# Reshaping a nanobody against a bacterial dihydroneopterin aldolase

The target is 7,8-dihydroneopterin aldolase from an Acidobacteriota bacterium, an enzyme of folate biosynthesis; the sequence used may be one domain of it. The binder is a nanobody, a single antibody domain that reaches its target mainly through three loops, CDR1, CDR2 and CDR3. Nothing here was measured at the bench: the structures and the binding outcomes alike are computational predictions.

Target sequence: MTDRIIVSGIRFHARHGATRLEREIGVRYFVSVEMEKDLHTSMASDSLEDTVDYAKVHQVVLEVARSEPFYLLETLAGEVAGRLLANFPILAVHVEIRKETPVLDGIVDWVGVKIERRQGDKIPLRGEPS

Starting nanobody sequence: QVQLQESGGGLVQAGGSLRLSCTYSGQTSSIYAMGWFRQAPGKERETVATITGYYGNAQYADAVKGRFTISRDNAKDTVYLEMNSLKPEDTAVYYCASASGLRGRGRYDNWGQGTQVTVSS

A model of the two together, with the target as the first chain:
């Protein structure tokens, strides 16, 4: 399946990162998500009920971004992917995250990660009582 | 917050069947996974079955494999546990739970009140 729904270039300022400075003053992030879904039904029906509402996807990404701080880009990306796979009728999700002001010695436009997760990928959860 | 309410427990003879339901509400977009857990008298709470993903990827404890089925109905915001070929050893309080964080400890952090299942011999 090659059909995808895309929300590209979600930009926000957030206090993630492994350094104290990043968590105190925040950094600029760029997030894109691409979701694999067979669009045949919605192409025929023209009905929002048969597709994925990208406004809700955007809201979920921002909810994750505004949650507890993440130290690593791949951890933030995994949380986005996991939330999307749990809450939308998609086969897979591709997440790209960029940190636009990396703490490096030298000139770098950004650092980032790209991940892919599919329905059925293992999620290591522990069943602890609250 | 996510709210969970179990139903469907009761008394049944060995070899019988029950269907438990767990309806979830509130901040449901925060849910990563759901599961059924049980606690028999004098024992620690144990995992029975878990379900992840929109389409329902299920995992089962060895003791219930082939007898129990977990499923989810996204239109009704409900997770089910179909329990077949019940044994007296299945007697317990059954709890529904949800996990709201993937990387933040991998814990089930919302719990229902529980429903009693009693299997008589």
């Amino acid at each position: 399946m090659t059909d995808r729904i895309i929300v590209s270039g979600i930009r926000f300022h957030a206090r993630h990162g492994a350094t104290r400075l990043e968590r105190e003053i925040g950094v600029r992030y760029f997030v894109s998500v691409e979701m694999e879904k067979d669009l045949h039904t919605s192409m025929a029906s023209d009905s929002l009920e048969d597709t994925v509402d990208y406004a809700k996807v955007h809201q979920v990404v921002l909810e994750v971004a505004r949650s507890e701080p993440f130290y690593l880009l791949e951890t933030l990306a995994g949380e986005v992917a996991g939330r999307l796979l749990a809450n939308f009728p998609i086969l897979a999700v591709h997440v790209e995250i960029r940190k636009e002001t990396p703490v490096l010695d030298g000139i770098v436009d950004w650092v980032g990660v790209k991940i892919e997760r599919r329905q059925g990928d293992k999620i290591p959860l522990r069943g602890e009582p609250s | 917050q996510v709210q969970l309410q179990e139903s469907g427990g009761g008394l049944v003879q060995a070899g019988g069947s029950l269907r438990l339901s767990c309806t979830y509400s509130g901040q449901t977009s925060s849910i990563y996974a759901m599961g059924w857990f049980r606690q028999a008298p004098g024992k620690e709470r144990e995992t029975v079955a878990t379900i992840t993903g929109y389409y329902g990827n299920a995992q089962y404890a060895d003791a219930v494999k082939g007898r129990f089925t977990i499923s989810r109905d996204n239109a009704k915001d409900t997770v089910y546990l179909e329990m077949n070929s019940l044994k007296p050893e299945d007697t317990a309080v059954y709890y529904c739970a949800s996990a709201s964080g993937l990387r933040g400890r991998g814990r089930y952090d919302n719990w229902g009140q529980g429903t009693q299942v009693t299997v008589s011999s």

Numbering runs sequentially along each chain. The site on the target combines helical residues, among them Lys56, Val60, Glu79, Gly82, Arg83 and Asn87, with loops around Glu68 to Phe70, Phe88 to Ile90 and Gln119 to Pro129. It is therefore a mixed surface, with greasy patches beside charged side chains and exposed backbone. In the starting model, CDR1 lay near Glu79, Arg83 and Asn87, CDR2 ran along Leu85 to Pro89 and on to Gly120, and CDR3 covered Thr75, Ile123 and Leu125.

## 1. Ser29 and Asp109

The first trial put arginine in place of Ser29 in CDR1 and glycine in place of Asp109 in CDR3. Ser29 hydrogen-bonded to the target's Glu63, and its backbone bonded to Asn87. Asp109 had no steady contact. The predicted affinity conferred by the pair about equaled that of the parent sequence, which was kept. Arg29 packed on Lys56, Val60 and Asn87, with backbone hydrogen bonds to Arg83 and Asn87. It also sat near Lys56, and that like charge may have offset the added packing.

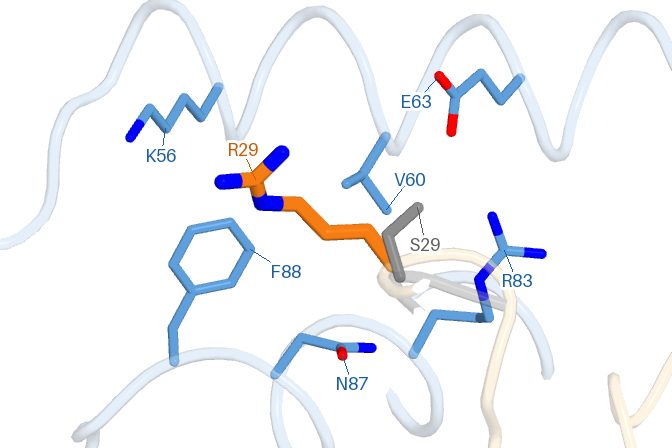
Arginine in place of Ser29, with the old side chain gray, the new one orange and the target's Lys56, Val60, Glu63, Arg83, Asn87 and Phe88 blue. Dashes in these pictures mark polar contacts in a single prediction; a bond that most other predictions lack is treated as absent in the text.

## 2. Ser29 and Asn57

This trial placed tyrosine at Ser29 and threonine at Asn57. Ser29 had the contacts just described; Asn57, in CDR2, packed on the target's Gly120 and hydrogen-bonded to its backbone. The two mutations together appeared to boost predicted binding, and both were carried forward. Tyr29 packed on Val60, Asn87 and Phe88 while keeping the backbone bond to Asn87. Thr57 only grazed Gly120. An uncharged aromatic ring plausibly suits the greasy Val60 and Phe88, but the mutations were not separated, so neither can claim the gain.

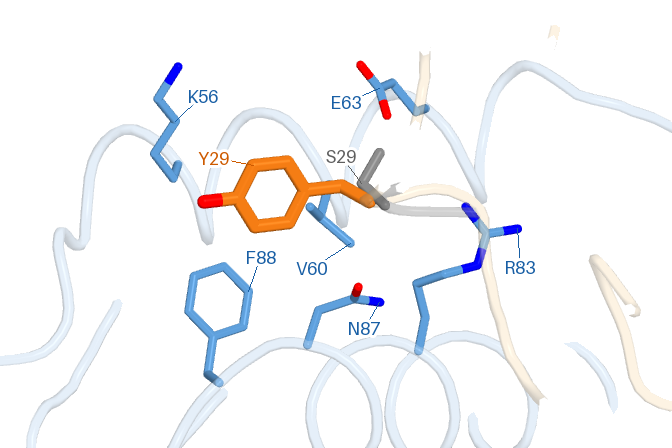
Tyrosine in place of Ser29, shown with the target's Lys56, Val60, Glu63, Arg83, Asn87 and Phe88.

## 3. Tyr108

Here arginine stood in place of Tyr108, near the end of CDR3. The tyrosine had touched the target's Leu125 only lightly. When it comes to this mutation, binding to the target was predicted to get worse, and the parent sequence stayed. Arg108 did form a salt bridge with Glu68, but the binder's Arg103 lost its packing on that same glutamate, and the backbone bond from Ser100 to Arg83 disappeared. The new charge pairing probably failed to repay what was displaced.

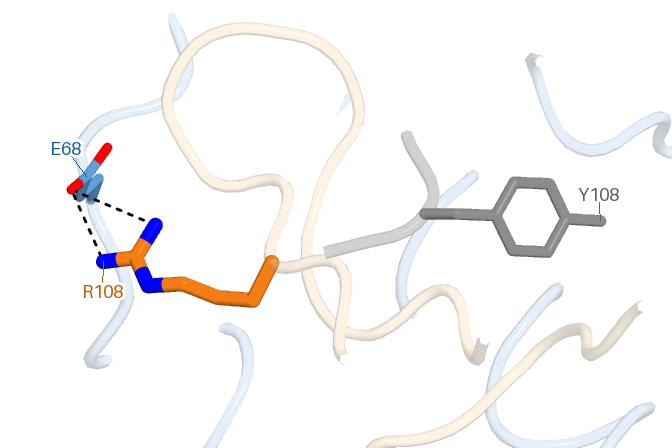
Arginine in place of Tyr108, with the old binder laid onto the new pose and the target's Glu68 drawn.

## 4. Ile31 and Ser100

Proline replaced Ile31 in CDR1, and glycine replaced Ser100 in CDR3. Each original residue gave a backbone hydrogen bond, Ile31 to the target's Asn87 and Ser100 to Arg83. With both mutations in place, the target was predicted to be engaged worse than by the parent sequence, which was retained. Both backbone bonds were gone and the binder shifted on the surface. Tyr29 turned to the target's Gln59 and gave up its packing on Phe88, while Tyr55 lost its bond to the backbone of Pro89. The lost backbone bonds may explain the decline, though the shares of the two mutations are unknown.

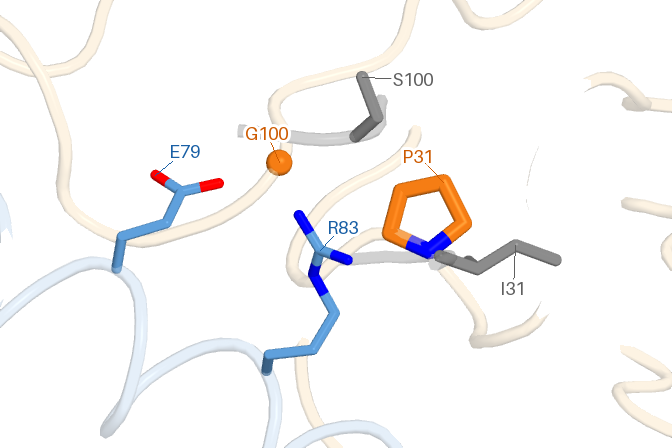
Proline in place of Ile31 and glycine in place of Ser100, with the target's Glu79 and Arg83.

## 5. Ser100 and Arg107

Isoleucine took the place of Ser100 and leucine that of Arg107, both in CDR3. Ser100 contributed its backbone bond to Arg83, and the binder's Arg107 brushed the target's Leu125 and Arg126. On this binder, the altered pair was predicted to bind the target about as the parent sequence did, so neither mutation was adopted. Ile100 kept the backbone bond, and Leu107 still made only slight contact, with Arg126. Little changed at the interface, which fits the flat result.

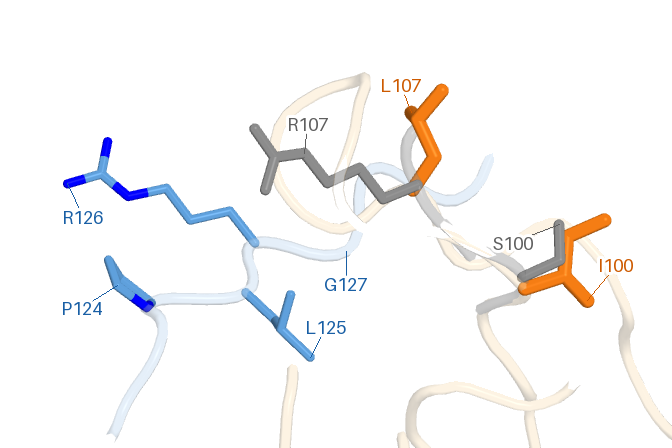
Leucine in place of Arg107 and isoleucine in place of Ser100, with the target's Pro124, Leu125, Arg126 and Gly127.

## 6. Gly53 and Tyr108

Alanine in place of Gly53, in CDR2, was combined with arginine in place of Tyr108. Gly53 lay lightly against the target's Leu85, Ala86 and Gln119; Tyr108 lightly met Leu125. As a result of the combination, predicted affinity decreased sharply, and the parent sequence remained. The model did not settle on a reliable placement, so the new contacts cannot be read. Arginine at 108 had given a milder loss alone, so the further drop goes with alanine at 53, at least alongside Arg108. Even a methyl group may be too much bulk there.

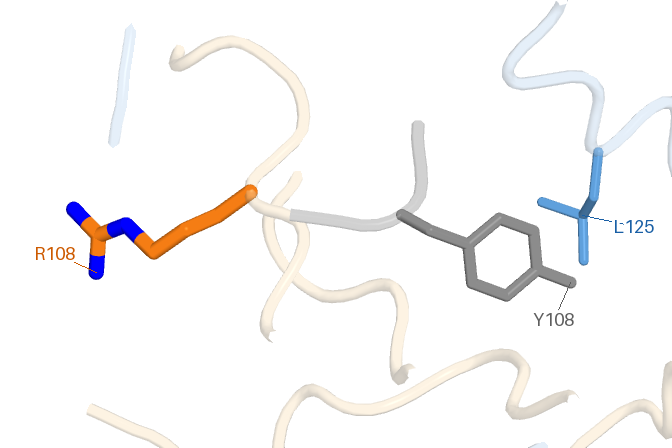
Arginine in place of Tyr108, with the variant laid onto the earlier design's pose and the target's Leu125 drawn.

## 7. Gly106 and Tyr108

Two CDR3 mutations came next: isoleucine in place of Gly106 and phenylalanine in place of Tyr108. Gly106 just reached the target's Gly127, and Tyr108 grazed Leu125. The predicted affinity conferred by these mutations was about level with that of the parent sequence, which was not replaced. Ile106 packed on Ile123 and Leu125 and made backbone bonds with Pro124 and Arg126; Phe108 packed on Leu125. The contacts do not explain why this richer interface brought no predicted gain.

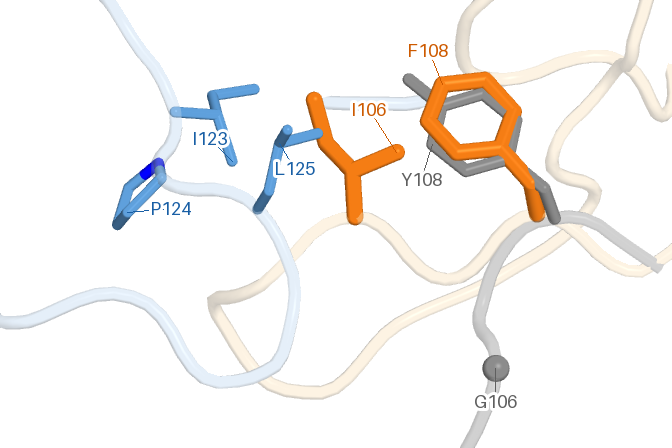
Isoleucine in place of Gly106 and phenylalanine in place of Tyr108, with the old binder laid onto the new pose and the target's Ile123, Pro124 and Leu125.

## 8. Tyr55 and Arg103

Arginine replaced Tyr55 in CDR2, and lysine replaced Arg103 in CDR3. Tyr55 packed on the target's Pro89 and Gln119 and bonded to the backbone of Pro89. Arg103 packed on Glu68 and Phe70, bonded to the backbone of Pro69, and gave a backbone bond to Glu79. The double mutation appeared to compromise predicted binding severely, and it was dropped. No trustworthy placement emerged. Lysine keeps the positive charge of arginine, so charge alone may not be enough at 103, but the damage could equally stem from losing the ring at 55.

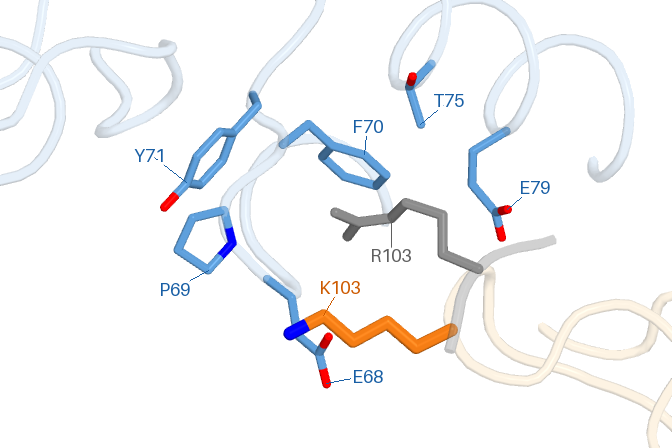
Lysine in place of Arg103, with the target's Glu68, Pro69, Phe70, Tyr71, Thr75 and Glu79.

## 9. Tyr54

Alanine was put in place of Tyr54, in the middle of CDR2. The tyrosine packed on the target's Ala86, Asn87, Phe88 and Pro89, while its backbone bonded with the backbone of Leu85 and with Gln119. For this single mutation, binding to the target was predicted to get far worse, and the parent sequence stood. Again the modelled complex was too uncertain to read contacts from. Removing the large ring probably stripped away packing that the interface relied on.

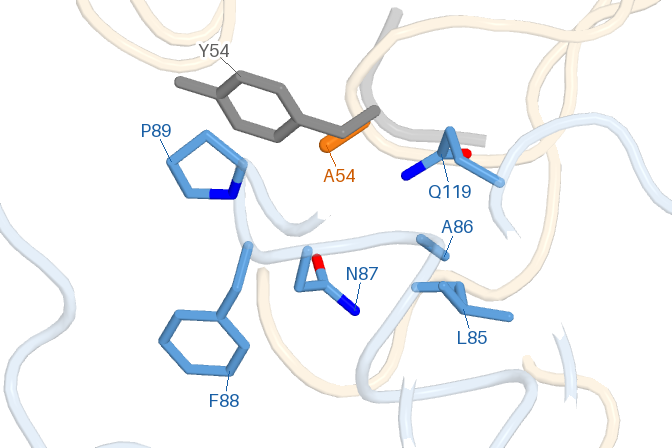
Alanine in place of Tyr54, with the target's Leu85, Ala86, Asn87, Phe88, Pro89 and Gln119.

## 10. Tyr32

Phenylalanine stood in for Tyr32 in CDR1, a change that removes only a hydroxyl. In the parent sequence, the tyrosine packed on the target's Gly82 and Ile123. With phenylalanine in place, the target was predicted to be engaged about as well as before, and the parent sequence was kept. Phe32 packed on the same two residues, though Arg103 lost its packing on Glu68. The hydroxyl seems to matter little here.

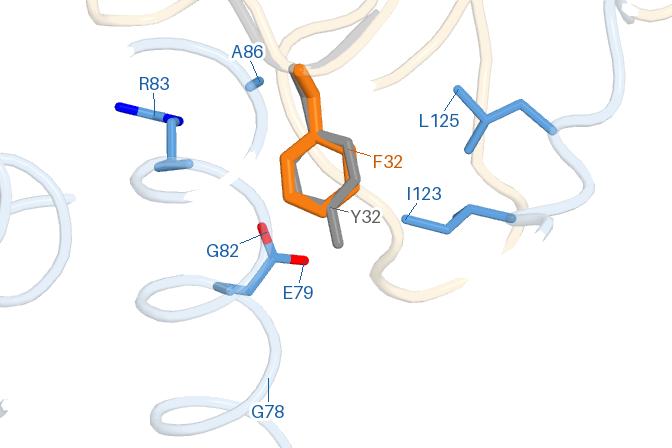
Phenylalanine in place of Tyr32, with the target's Gly78, Glu79, Gly82, Arg83, Ala86, Ile123 and Leu125.

## 11. Thr28 and Gly53

Serine replaced Thr28 in CDR1, and asparagine replaced Gly53 in CDR2. Thr28 made slight contact with the target's Asn87, and Gly53 lay lightly against Leu85, Ala86 and Gln119. This pair was predicted to bind the target more loosely, so it was set aside. Ser28 behaved like the threonine, Asn53 packed on Gln119, and Tyr29 gained a backbone bond to Arg83. Added bulk at 53 may again be the problem, though the trial does not isolate it.

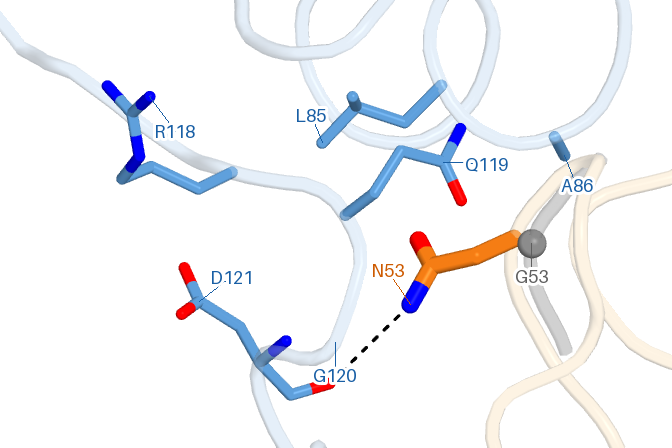
Asparagine in place of Gly53, with the target's Leu85, Ala86, Arg118, Gln119, Gly120 and Asp121.

## 12. Ala58 and Gly101

Threonine took the place of Ala58 in CDR2, and tyrosine that of Gly101 in CDR3. Ala58 had no steady contact with the target; Gly101 skimmed Glu79. As a result of the two mutations, predicted affinity decreased, and the parent sequence was retained. Thr58 still touched nothing steadily, while Tyr101 packed on Glu79. The contacts alone do not account for the loss.

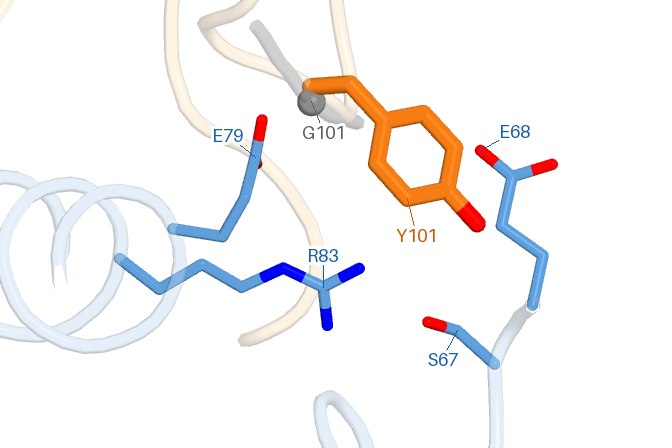
Tyrosine in place of Gly101, with the target's Ser67, Glu68, Glu79 and Arg83.

## 13. Tyr32 again

This time valine was placed at Tyr32, whose ring packed on the target's Gly82 and Ile123. The predicted affinity conferred by valine exceeded that of the parent sequence, and the mutation was carried forward. Val32 packed on Arg83 instead. Since phenylalanine had changed little, the gain probably comes from a smaller, nonaromatic side chain rather than from loss of the hydroxyl.

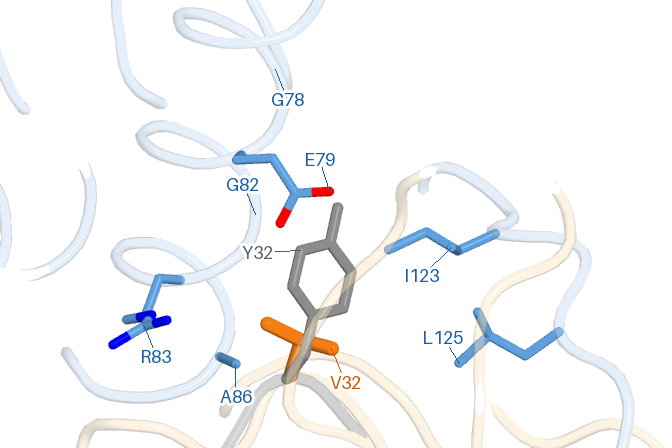
Valine in place of Tyr32, with the target's Gly78, Glu79, Gly82, Arg83, Ala86, Ile123 and Leu125.

## 14. Val32 and Thr57

Leucine replaced the new Val32, and glutamine replaced Thr57. Val32 packed on the target's Arg83, and Thr57 on Gly120. Together the mutations appeared roughly neutral for predicted binding, and the parent sequence stayed. Leu32 packed on Gly82 and Arg83, and Gln57 held on to Gly120. The binder's Thr50 and Gln59 newly packed on Pro129, but Leu102 lost its packing on Ile123 and Arg103 its backbone bond to Glu79. These gains and losses may have cancelled.

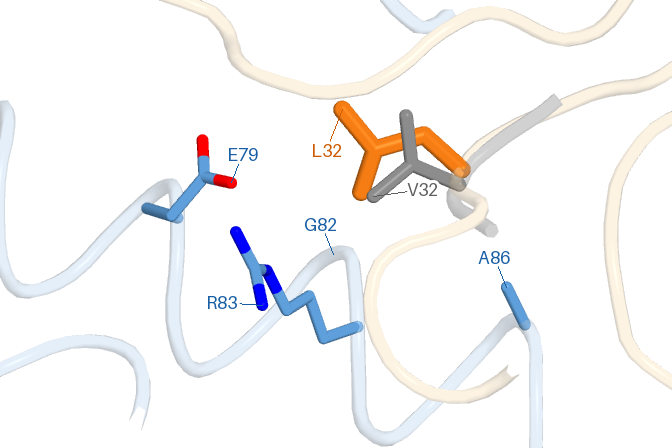
Leucine in place of Val32, with the target's Glu79, Gly82, Arg83 and Ala86.

## 15. Ile31 and Tyr54

Phenylalanine replaced Ile31, and tryptophan replaced Tyr54. Ile31 supplied a backbone bond to the target's Asn87; Tyr54 packed along Ala86 to Pro89, with backbone bonds to Leu85 and Gln119. For this pair, binding to the target was predicted to get better, and both mutations were adopted. Phe31 and Trp54 reproduced those contacts. Around them, Tyr29 gained a backbone bond to Arg83, Val32 packed on Gly82, and the binder's Gln59 packed on Lys122. Tryptophan's larger aromatic surface may help, but the share of each mutation is unresolved.

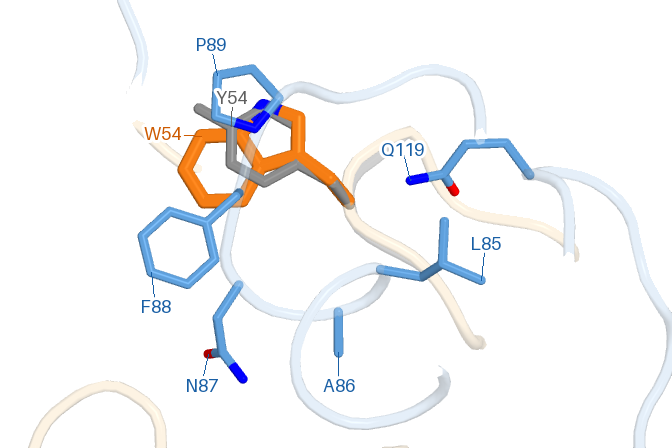
Tryptophan in place of Tyr54, with the target's Leu85, Ala86, Asn87, Phe88, Pro89 and Gln119.

## The resulting design

The last parent sequence was the best overall, predicted to bind far better than the starting nanobody. It carries Tyr29, Phe31, Val32, Trp54 and Thr57.

Final nanobody sequence: QVQLQESGGGLVQAGGSLRLSCTYSGQTYSFVAMGWFRQAPGKERETVATITGWYGTAQYADAVKGRFTISRDNAKDTVYLEMNSLKPEDTAVYYCASASGLRGRGRYDNWGQGTQVTVSS

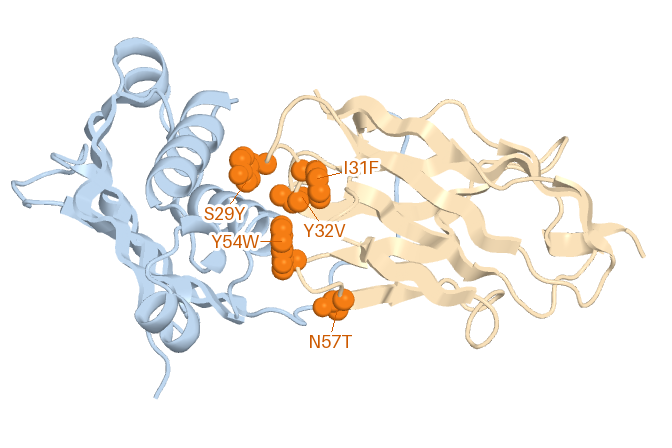
The whole final complex, with the target pale blue, the binder pale orange and the side chains that differ from the start shown as orange spheres.

## What this target wants from a binder

The predictions favor a large aromatic side chain at position 54, against Ala86 to Pro89: alanine there was badly damaging, and tryptophan belonged to an improving pair. They also favor tyrosine at 29, near Val60 and Phe88, over the arginine tried there, although each came with a partner. At 32, a compact aliphatic residue looks better than an aromatic one, with valine the clearest case and leucine apparently acceptable.

Position 31 accepts phenylalanine, while proline was part of a losing pair. At 57, threonine sits in the best design and glutamine seemed tolerable, but neither was tested alone. Tyr55 and Arg103 make many of the modelled contacts and are best left alone, since changing them together was very costly. In CDR3, position 108 favors an aromatic residue over arginine, even though arginine found a salt bridge.

What to avoid, on these predictions, is side-chain bulk at Gly53, proline at 31 and the loss of the ring at 54. Nor should a new contact be taken as a gain in itself: several mutations added contacts without improving predicted binding.